Designing a minibinder against a bacterial polymerase beta nucleotidyltransferase domain-containing protein

Target sequence: MEYDISLWEKVVEEKRREKEAKRREVLAWAIEALKQYFADKKVKRVFLTGSILKENGFHDFSDIDVAVEGLEEDFFRTLVELEDILGRTVDLIEMEHCCFRREIEQRGLRLK

Starting binder: QKEFDELIKELEKLAKKSKEYAKFIKPAIEFVKERLKKKADKDDDDEELRILLAFARKAIRVIERFQKNPNKRNKFKVKQLQRNFPRFKKQ

Modelled complex:
């Protein structure tokens, strides 16, 4: 019995589309939730960054990467609250000491 | 309760692997143990315990990642962890 490469390619493409649709769904919700959360916080700038912004780059196990500048709120309290709101692990990044700050500024999505 | 025991076990394991990280991990372990002793009979500040758990989980993940791949990005994350430790411990 010969292996059907065409069927395998269709299964792979369908899973890619499902993963990408999930990324877009999570991204859209994260944008709205984070804008609302930080609206009344003492923070100068807020970005989304990392794999959530990359086509086909976000997986079920992926963190949501959130970068902040001038955050006056407690770091770990903010982390706990963000993880509660977003329902998944968050990687909270302080931009003041960040060796990849320029990448965040150039490629990130600014939310505040 | 059971998740705290597992977390303490993982933190102790991590502290044994590196003397340098042990100096900020061990105080966190002792704080968790002390809060667990008090939990049974008090309406304690669950927020402090939740913050401590977040620190502990992040510490395990961040330090293990740095040990596997000691690049600049992972080093920054370890330093960020260290920089923020006294703040949650005090407040």

All structures and binding outcomes here are computed predictions, not measurements.

1. Problem: Does swapping binder Arg87 to Lys improve binding over the template, the best design so far and initially the starting binder? Solution: No, predicted binding stays about the same. Arg87, on helix 4, forms a salt bridge with target Glu94, whereas the shorter Lys only grazes target Asp74. The bridge seems dispensable, and the template stays.

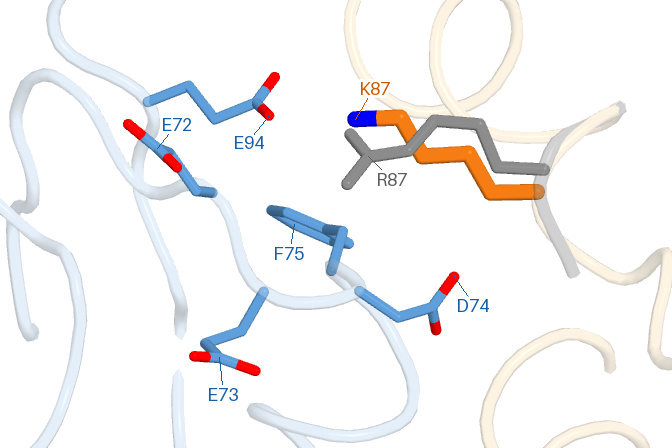
Arg87 to Lys near target Asp74 and Glu94, with the old side chain gray, the new one orange and target residues blue. Only one of the repeated predictions is pictured each time, with dashes for its possible hydrogen bonds; a bond that most other predictions lack is treated as absent in the text.

2. Problem: A colleague thinks the mutant with Glu47 to Trp and Arg73 to Met binds more poorly than the template. Does it? Solution: No, modelled binding is comparable. On helix 3, Trp47 still lies against target Arg77, but gives up both the salt bridge to it and the like-charge clash with target Glu81. On helix 4, Met73 rests on target Phe100 as Arg did. Losses and gains may cancel, and neither swap is kept.

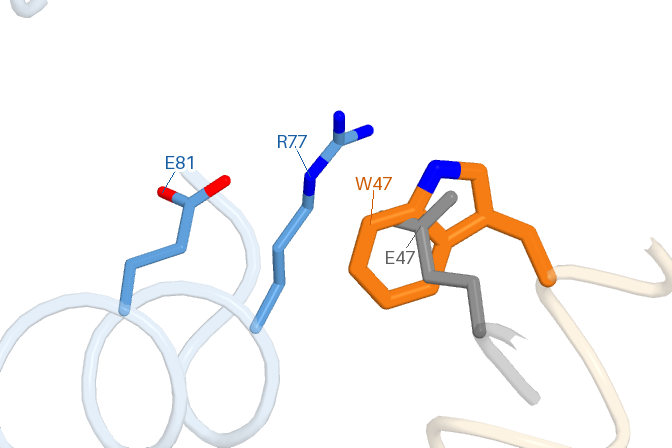
Glu47 to Trp, with target Arg77 and Glu81.

3. Problem: True or false: Gln80 to Tyr changes binding very little. Solution: False; predicted binding deteriorates sharply. Gln80, on helix 4, sits against target Phe75 and Glu94 and hydrogen-bonds to the backbone of target Leu92 and Glu94. The mutant cannot be placed reliably on the target. A bulky ring probably cannot reproduce the amide's fit along that strand.

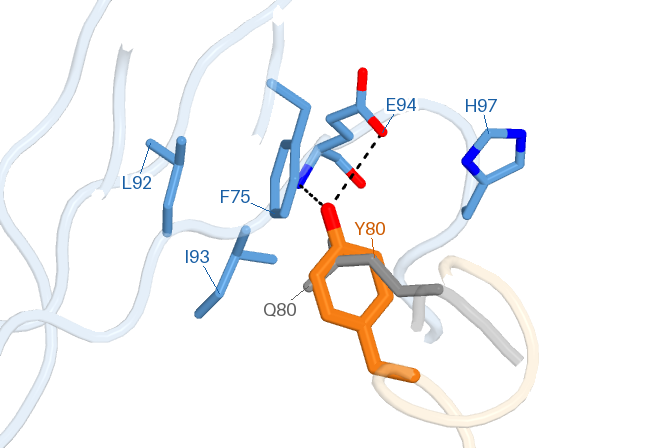
Gln80 to Tyr, with target Phe75, Leu92 and Glu94.

4. Problem: What does Lys72 to Gln do to affinity? Solution: It leaves predicted affinity essentially unchanged. Either side chain at this helix 4 position only brushes target Cys99, so there seems little to lose. Binder Arg73 picks up a salt bridge with target Glu103, without evident benefit. The template stays.

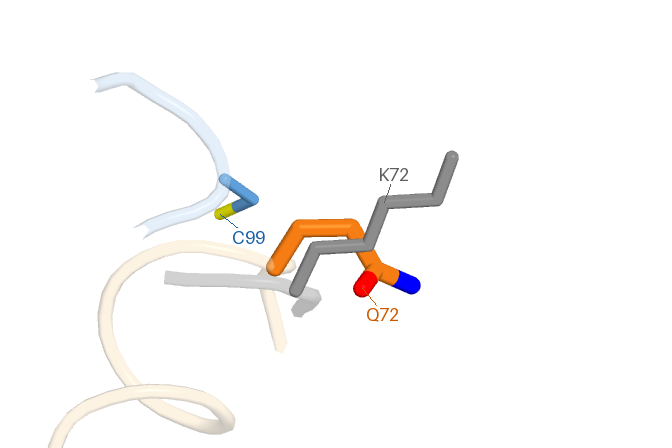
Lys72 to Gln beside target Cys99.

5. Problem: Does Asn84 to Glu make the binder bind better? Solution: No, computed binding holds level. Glu keeps this helix 4 position against target Phe75 and Phe76, but replaces a hydrogen bond to target Glu94 with an approach between like charges. New contacts elsewhere, including a hydrogen bond from binder Gln91 to target Asp74, may compensate. The swap is dropped.

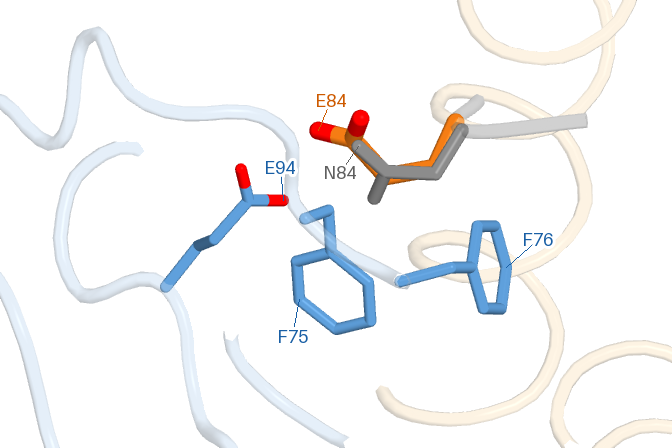
Asn84 to Glu, with target Phe75, Phe76 and Glu94.

6. Problem: Is it true that Phe76 to Thr with Arg83 to Tyr binds more poorly than the template? Solution: Yes, predicted binding is weaker. On helix 4, binder Phe76 covers target Ile93, His97, Cys98 and Phe100, while the small Thr reaches only the last two. Tyr83 keeps Arg's contact with target His97 but loses the salt bridge to target Glu94. Either loss could be responsible, despite some new contacts elsewhere.

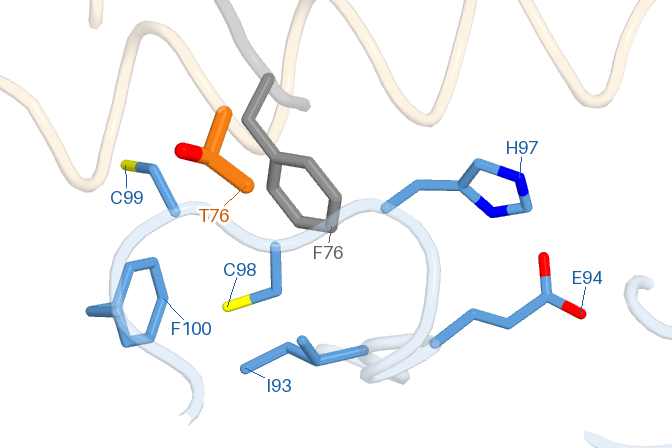
Binder Phe76 to Thr, with target Ile93, His97, Cys98 and Phe100.

7. Problem: True or false: Arg87 to His makes little difference to binding. Solution: True, as modelled. His loses the salt bridge to target Glu94 and finds no lasting partner, while binder Arg73 again pairs with target Glu103. Like the Lys mutant, this suggests that position 87 contributes little. The template stays.

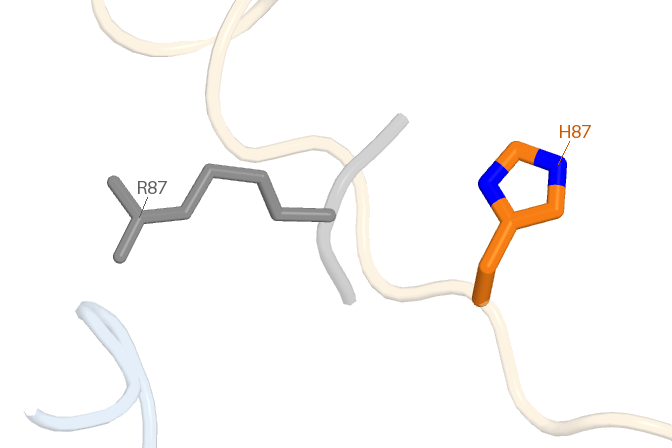
Arg87 to His, with the old binder laid onto the new pose and no target residue near enough to draw.

8. Problem: How does Gln80 to Asp affect affinity? Solution: It lowers predicted affinity greatly, leaving no dependable binding pose. Asp is shorter than Gln, cannot donate hydrogen bonds to the backbone around target Leu92, and would bring negative charge toward target Glu94. With both a larger and a smaller replacement failing, the length and amide of Gln probably matter.

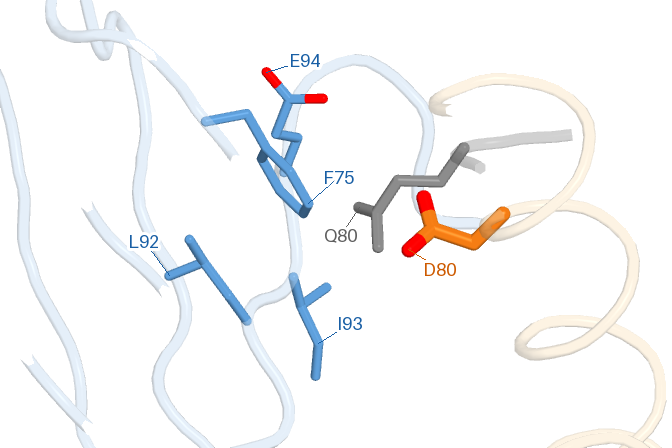
Gln80 to Asp, with target Phe75, Leu92 and Glu94.

9. Problem: Does Ile51 to Gln strengthen binding? Solution: No, the prediction is much the same. Gln lies against target Phe76 and Arg77 just as Ile does, so this helix 3 site apparently accepts a polar side chain that can still pack. Ile51 stays.

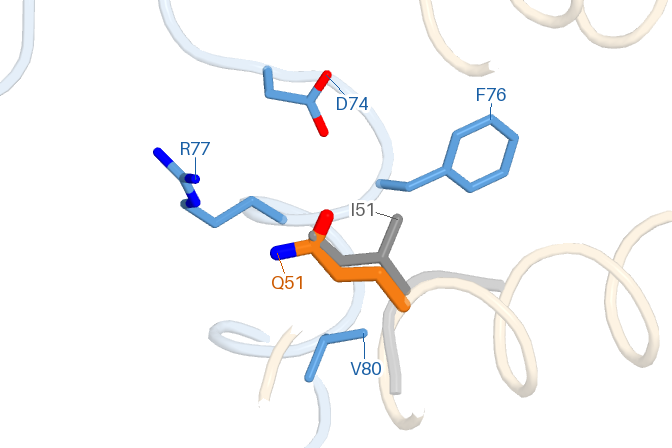
Ile51 to Gln, with target Phe76 and Arg77.

10. Problem: A colleague expects Glu47 to Gln to weaken binding. Do you agree? Solution: No, computed binding is comparable. The neutral amide only skims target Arg77, Val80 and Glu81, and binder Leu81 loses touch with target Phe76. Removing the charge ends an attraction to target Arg77 and a repulsion from target Glu81, which may balance. The template is unchanged.

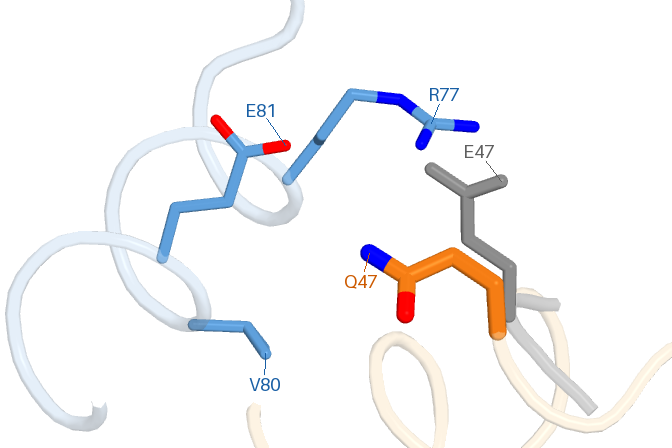
Glu47 to Gln, with target Arg77, Val80 and Glu81.

11. Problem: True or false: Phe55 to Asp has little effect on binding. Solution: False; predicted binding deteriorates. Asp still touches target Phe76 from helix 3, but a small charged group is likely a poor substitute for a ring against that aromatic surface. Binder Ile51 also loses target Phe76, and binder Glu47 loses its bridge to target Arg77.

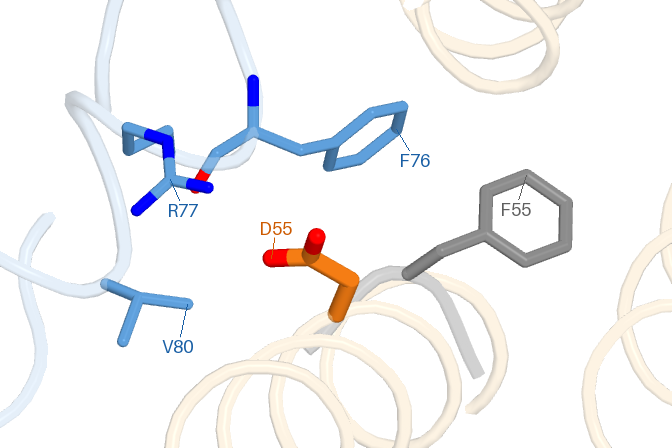
Phe55 to Asp, with target Phe76, Arg77 and Val80.

12. Problem: What does Lys77 to Phe do to affinity? Solution: It raises predicted affinity. Lys77, on helix 4, forms a salt bridge with target Asp91, whereas Phe lies across both Asp91 and Ile93 of that strand. Binder Arg65 now bridges to target Asp91, binder Arg73 bridges to target Asp65, and binder Lys58 meets target Leu79. The ring probably adds nonpolar burial while neighbors satisfy the charges. This mutant becomes the template.

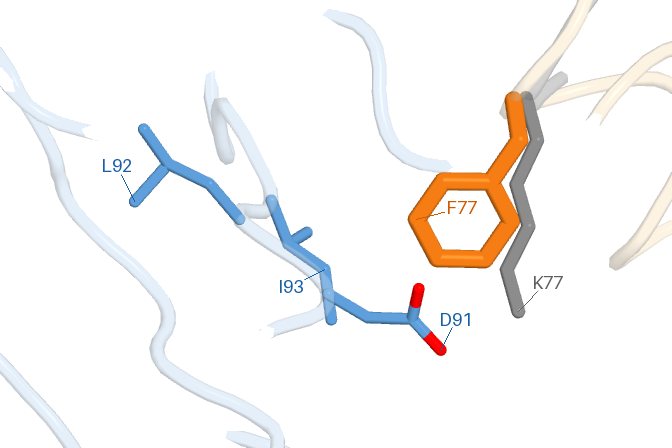
Lys77 to Phe, with target Asp91 and Ile93.

13. Problem: Does Lys72 to Leu give tighter binding than this template? Solution: No, binding is predicted to be far worse, with no trustworthy pose. The faint contact between Lys72 and target Cys99 does not explain this. Since Gln was tolerated in the earlier template, the position may need to stay polar.

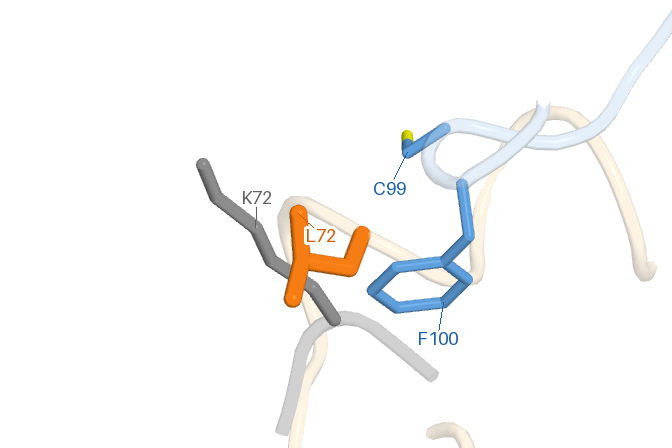
Lys72 to Leu, with target Cys99 and Phe100.

14. Problem: Is it true, as a colleague thinks, that Ala54 to Met binds more poorly? Solution: No, it is predicted to bind more strongly. From helix 3, Ala hardly reaches target Val80, while Met settles against Leu79, Val80 and Glu83 on the target's helix. The long, flexible side chain seems to fill empty space, outweighing the loss of a salt bridge between binder Lys58 and target Asp91. Met54 joins Phe77 in the template.

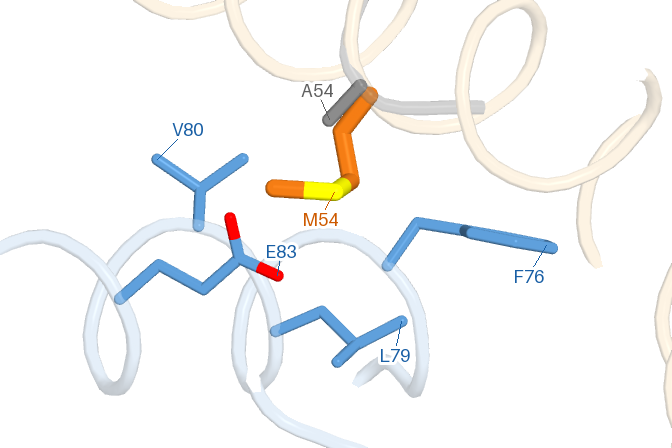
Ala54 to Met, with target Leu79, Val80 and Glu83.

15. Problem: True or false: Met54 to Phe together with Arg73 to Leu changes binding very little. Solution: False; modelled binding falls steeply, and no convincing pose emerges. A rigid ring may not fit where Met lies against target Leu79, Val80 and Glu83. Leu cannot make Arg73's salt bridge with target Asp65, and may miss its contact with target Phe100. The two effects cannot be separated here.

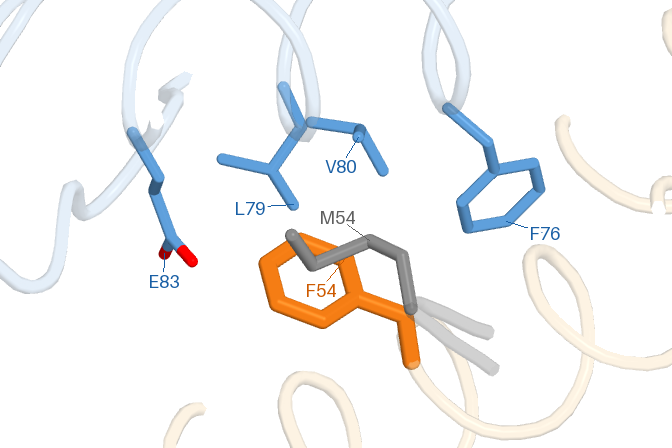
Met54 to Phe, with target Leu79, Val80 and Glu83.

16. Problem: What do Gln1 to Ser and Glu47 to Met do to affinity? Solution: Together they raise predicted affinity. Position 1, in the terminal loop, makes no stable target contact either way. Met47 exchanges the attraction to target Arg77 and repulsion from target Glu81 for packing against target Val80. Neither Trp nor Gln packed firmly on that valine, so this contact is a plausible cause, though neither swap is tested alone. Both enter the template.

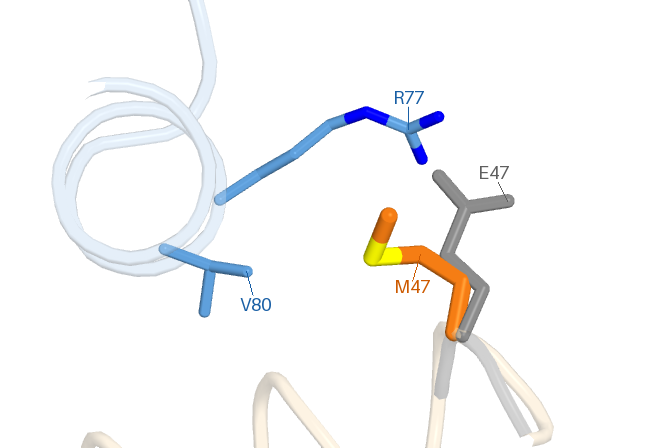
Glu47 to Met, with target Arg77 and Val80.

17. Problem: Does Met54 to His with Arg83 to Ser improve binding? Solution: No, computed binding is worse. His54 keeps target Val80 and hydrogen-bonds to target Glu83, but no longer reaches target Leu79. Ser83 loses Arg's contact with target His97. Lost packing at either site may outweigh the new hydrogen bond.

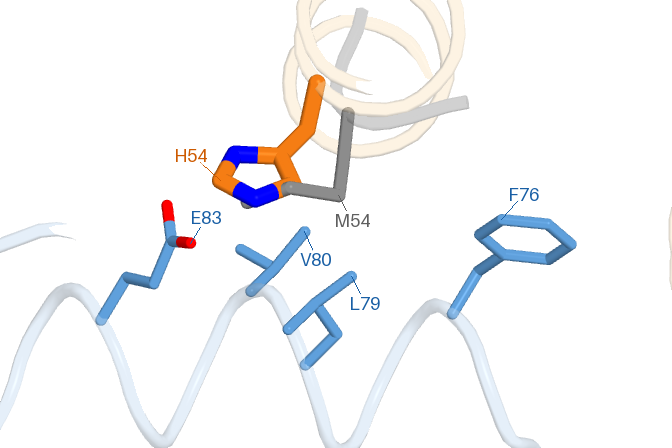
Met54 to His, with target Leu79, Val80 and Glu83.

18. Problem: A colleague suspects that Asn84 to Ala weakens binding. Is that so? Solution: No, predicted binding is comparable. Ala still touches target Phe76 but gives up target Phe75 and the hydrogen bond to target Glu94. As with the Glu mutant, that bond appears optional. Asn84 stays.

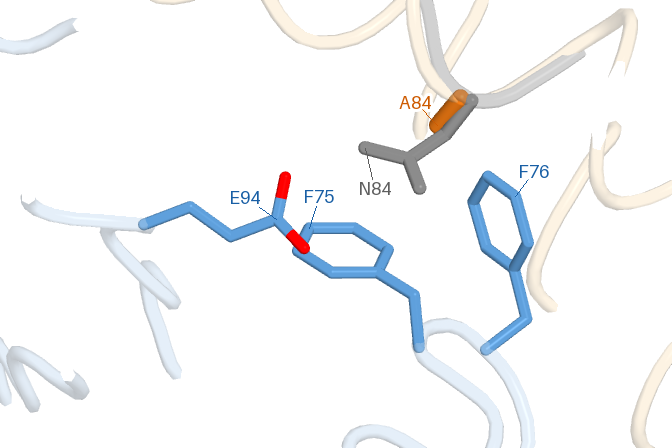
Asn84 to Ala, with target Phe75, Phe76 and Glu94.

The best design carries Gln1 to Ser, Glu47 to Met, Ala54 to Met and Lys77 to Phe. It is predicted to bind far better than the starting binder, with a confidently modelled interface.

Final binder: SKEFDELIKELEKLAKKSKEYAKFIKPAIEFVKERLKKKADKDDDDMELRILLMFARKAIRVIERFQKNPNKRNKFFVKQLQRNFPRFKKQ

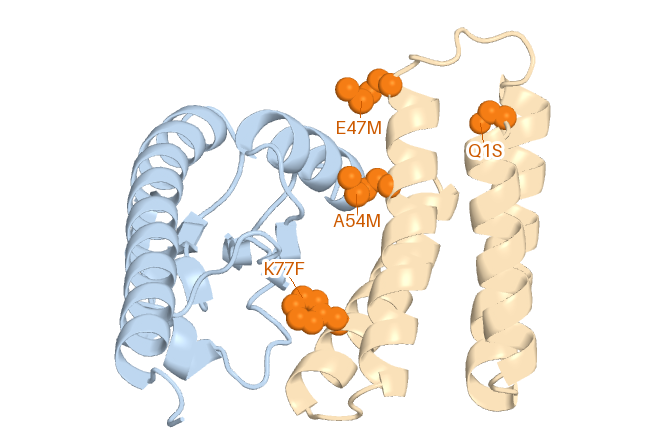
The whole final complex, with the target pale blue, the binder pale orange and the side chains that differ from the start as orange spheres.

Against this target, the predictions favor nonpolar packing around a precise polar anchor. On binder helix 4, the anchor is Gln80, hydrogen-bonded to the backbone of target Leu92 and Glu94. Beside it they favor Phe77 over target Asp91 and Ile93, and probably Phe76 against target Ile93, His97, Cys98 and Phe100. On binder helix 3, they favor Phe55 against target Phe76, flexible Met54 against target Leu79, Val80 and Glu83, and probably Met47 against target Val80.

Basic binder residues at 50, 58, 61, 65 and 73 pair with the target's acidic side chains, though their individual worth is unestablished. Binder positions 51, 84 and 87 tolerate the swaps tried. The predictions argue against Tyr or Asp at binder position 80, Asp at 55 and Leu at 72. More tentatively, since these swaps came in pairs, they discourage rings at 54, Leu at 73, a small side chain at 76 and giving up Arg83.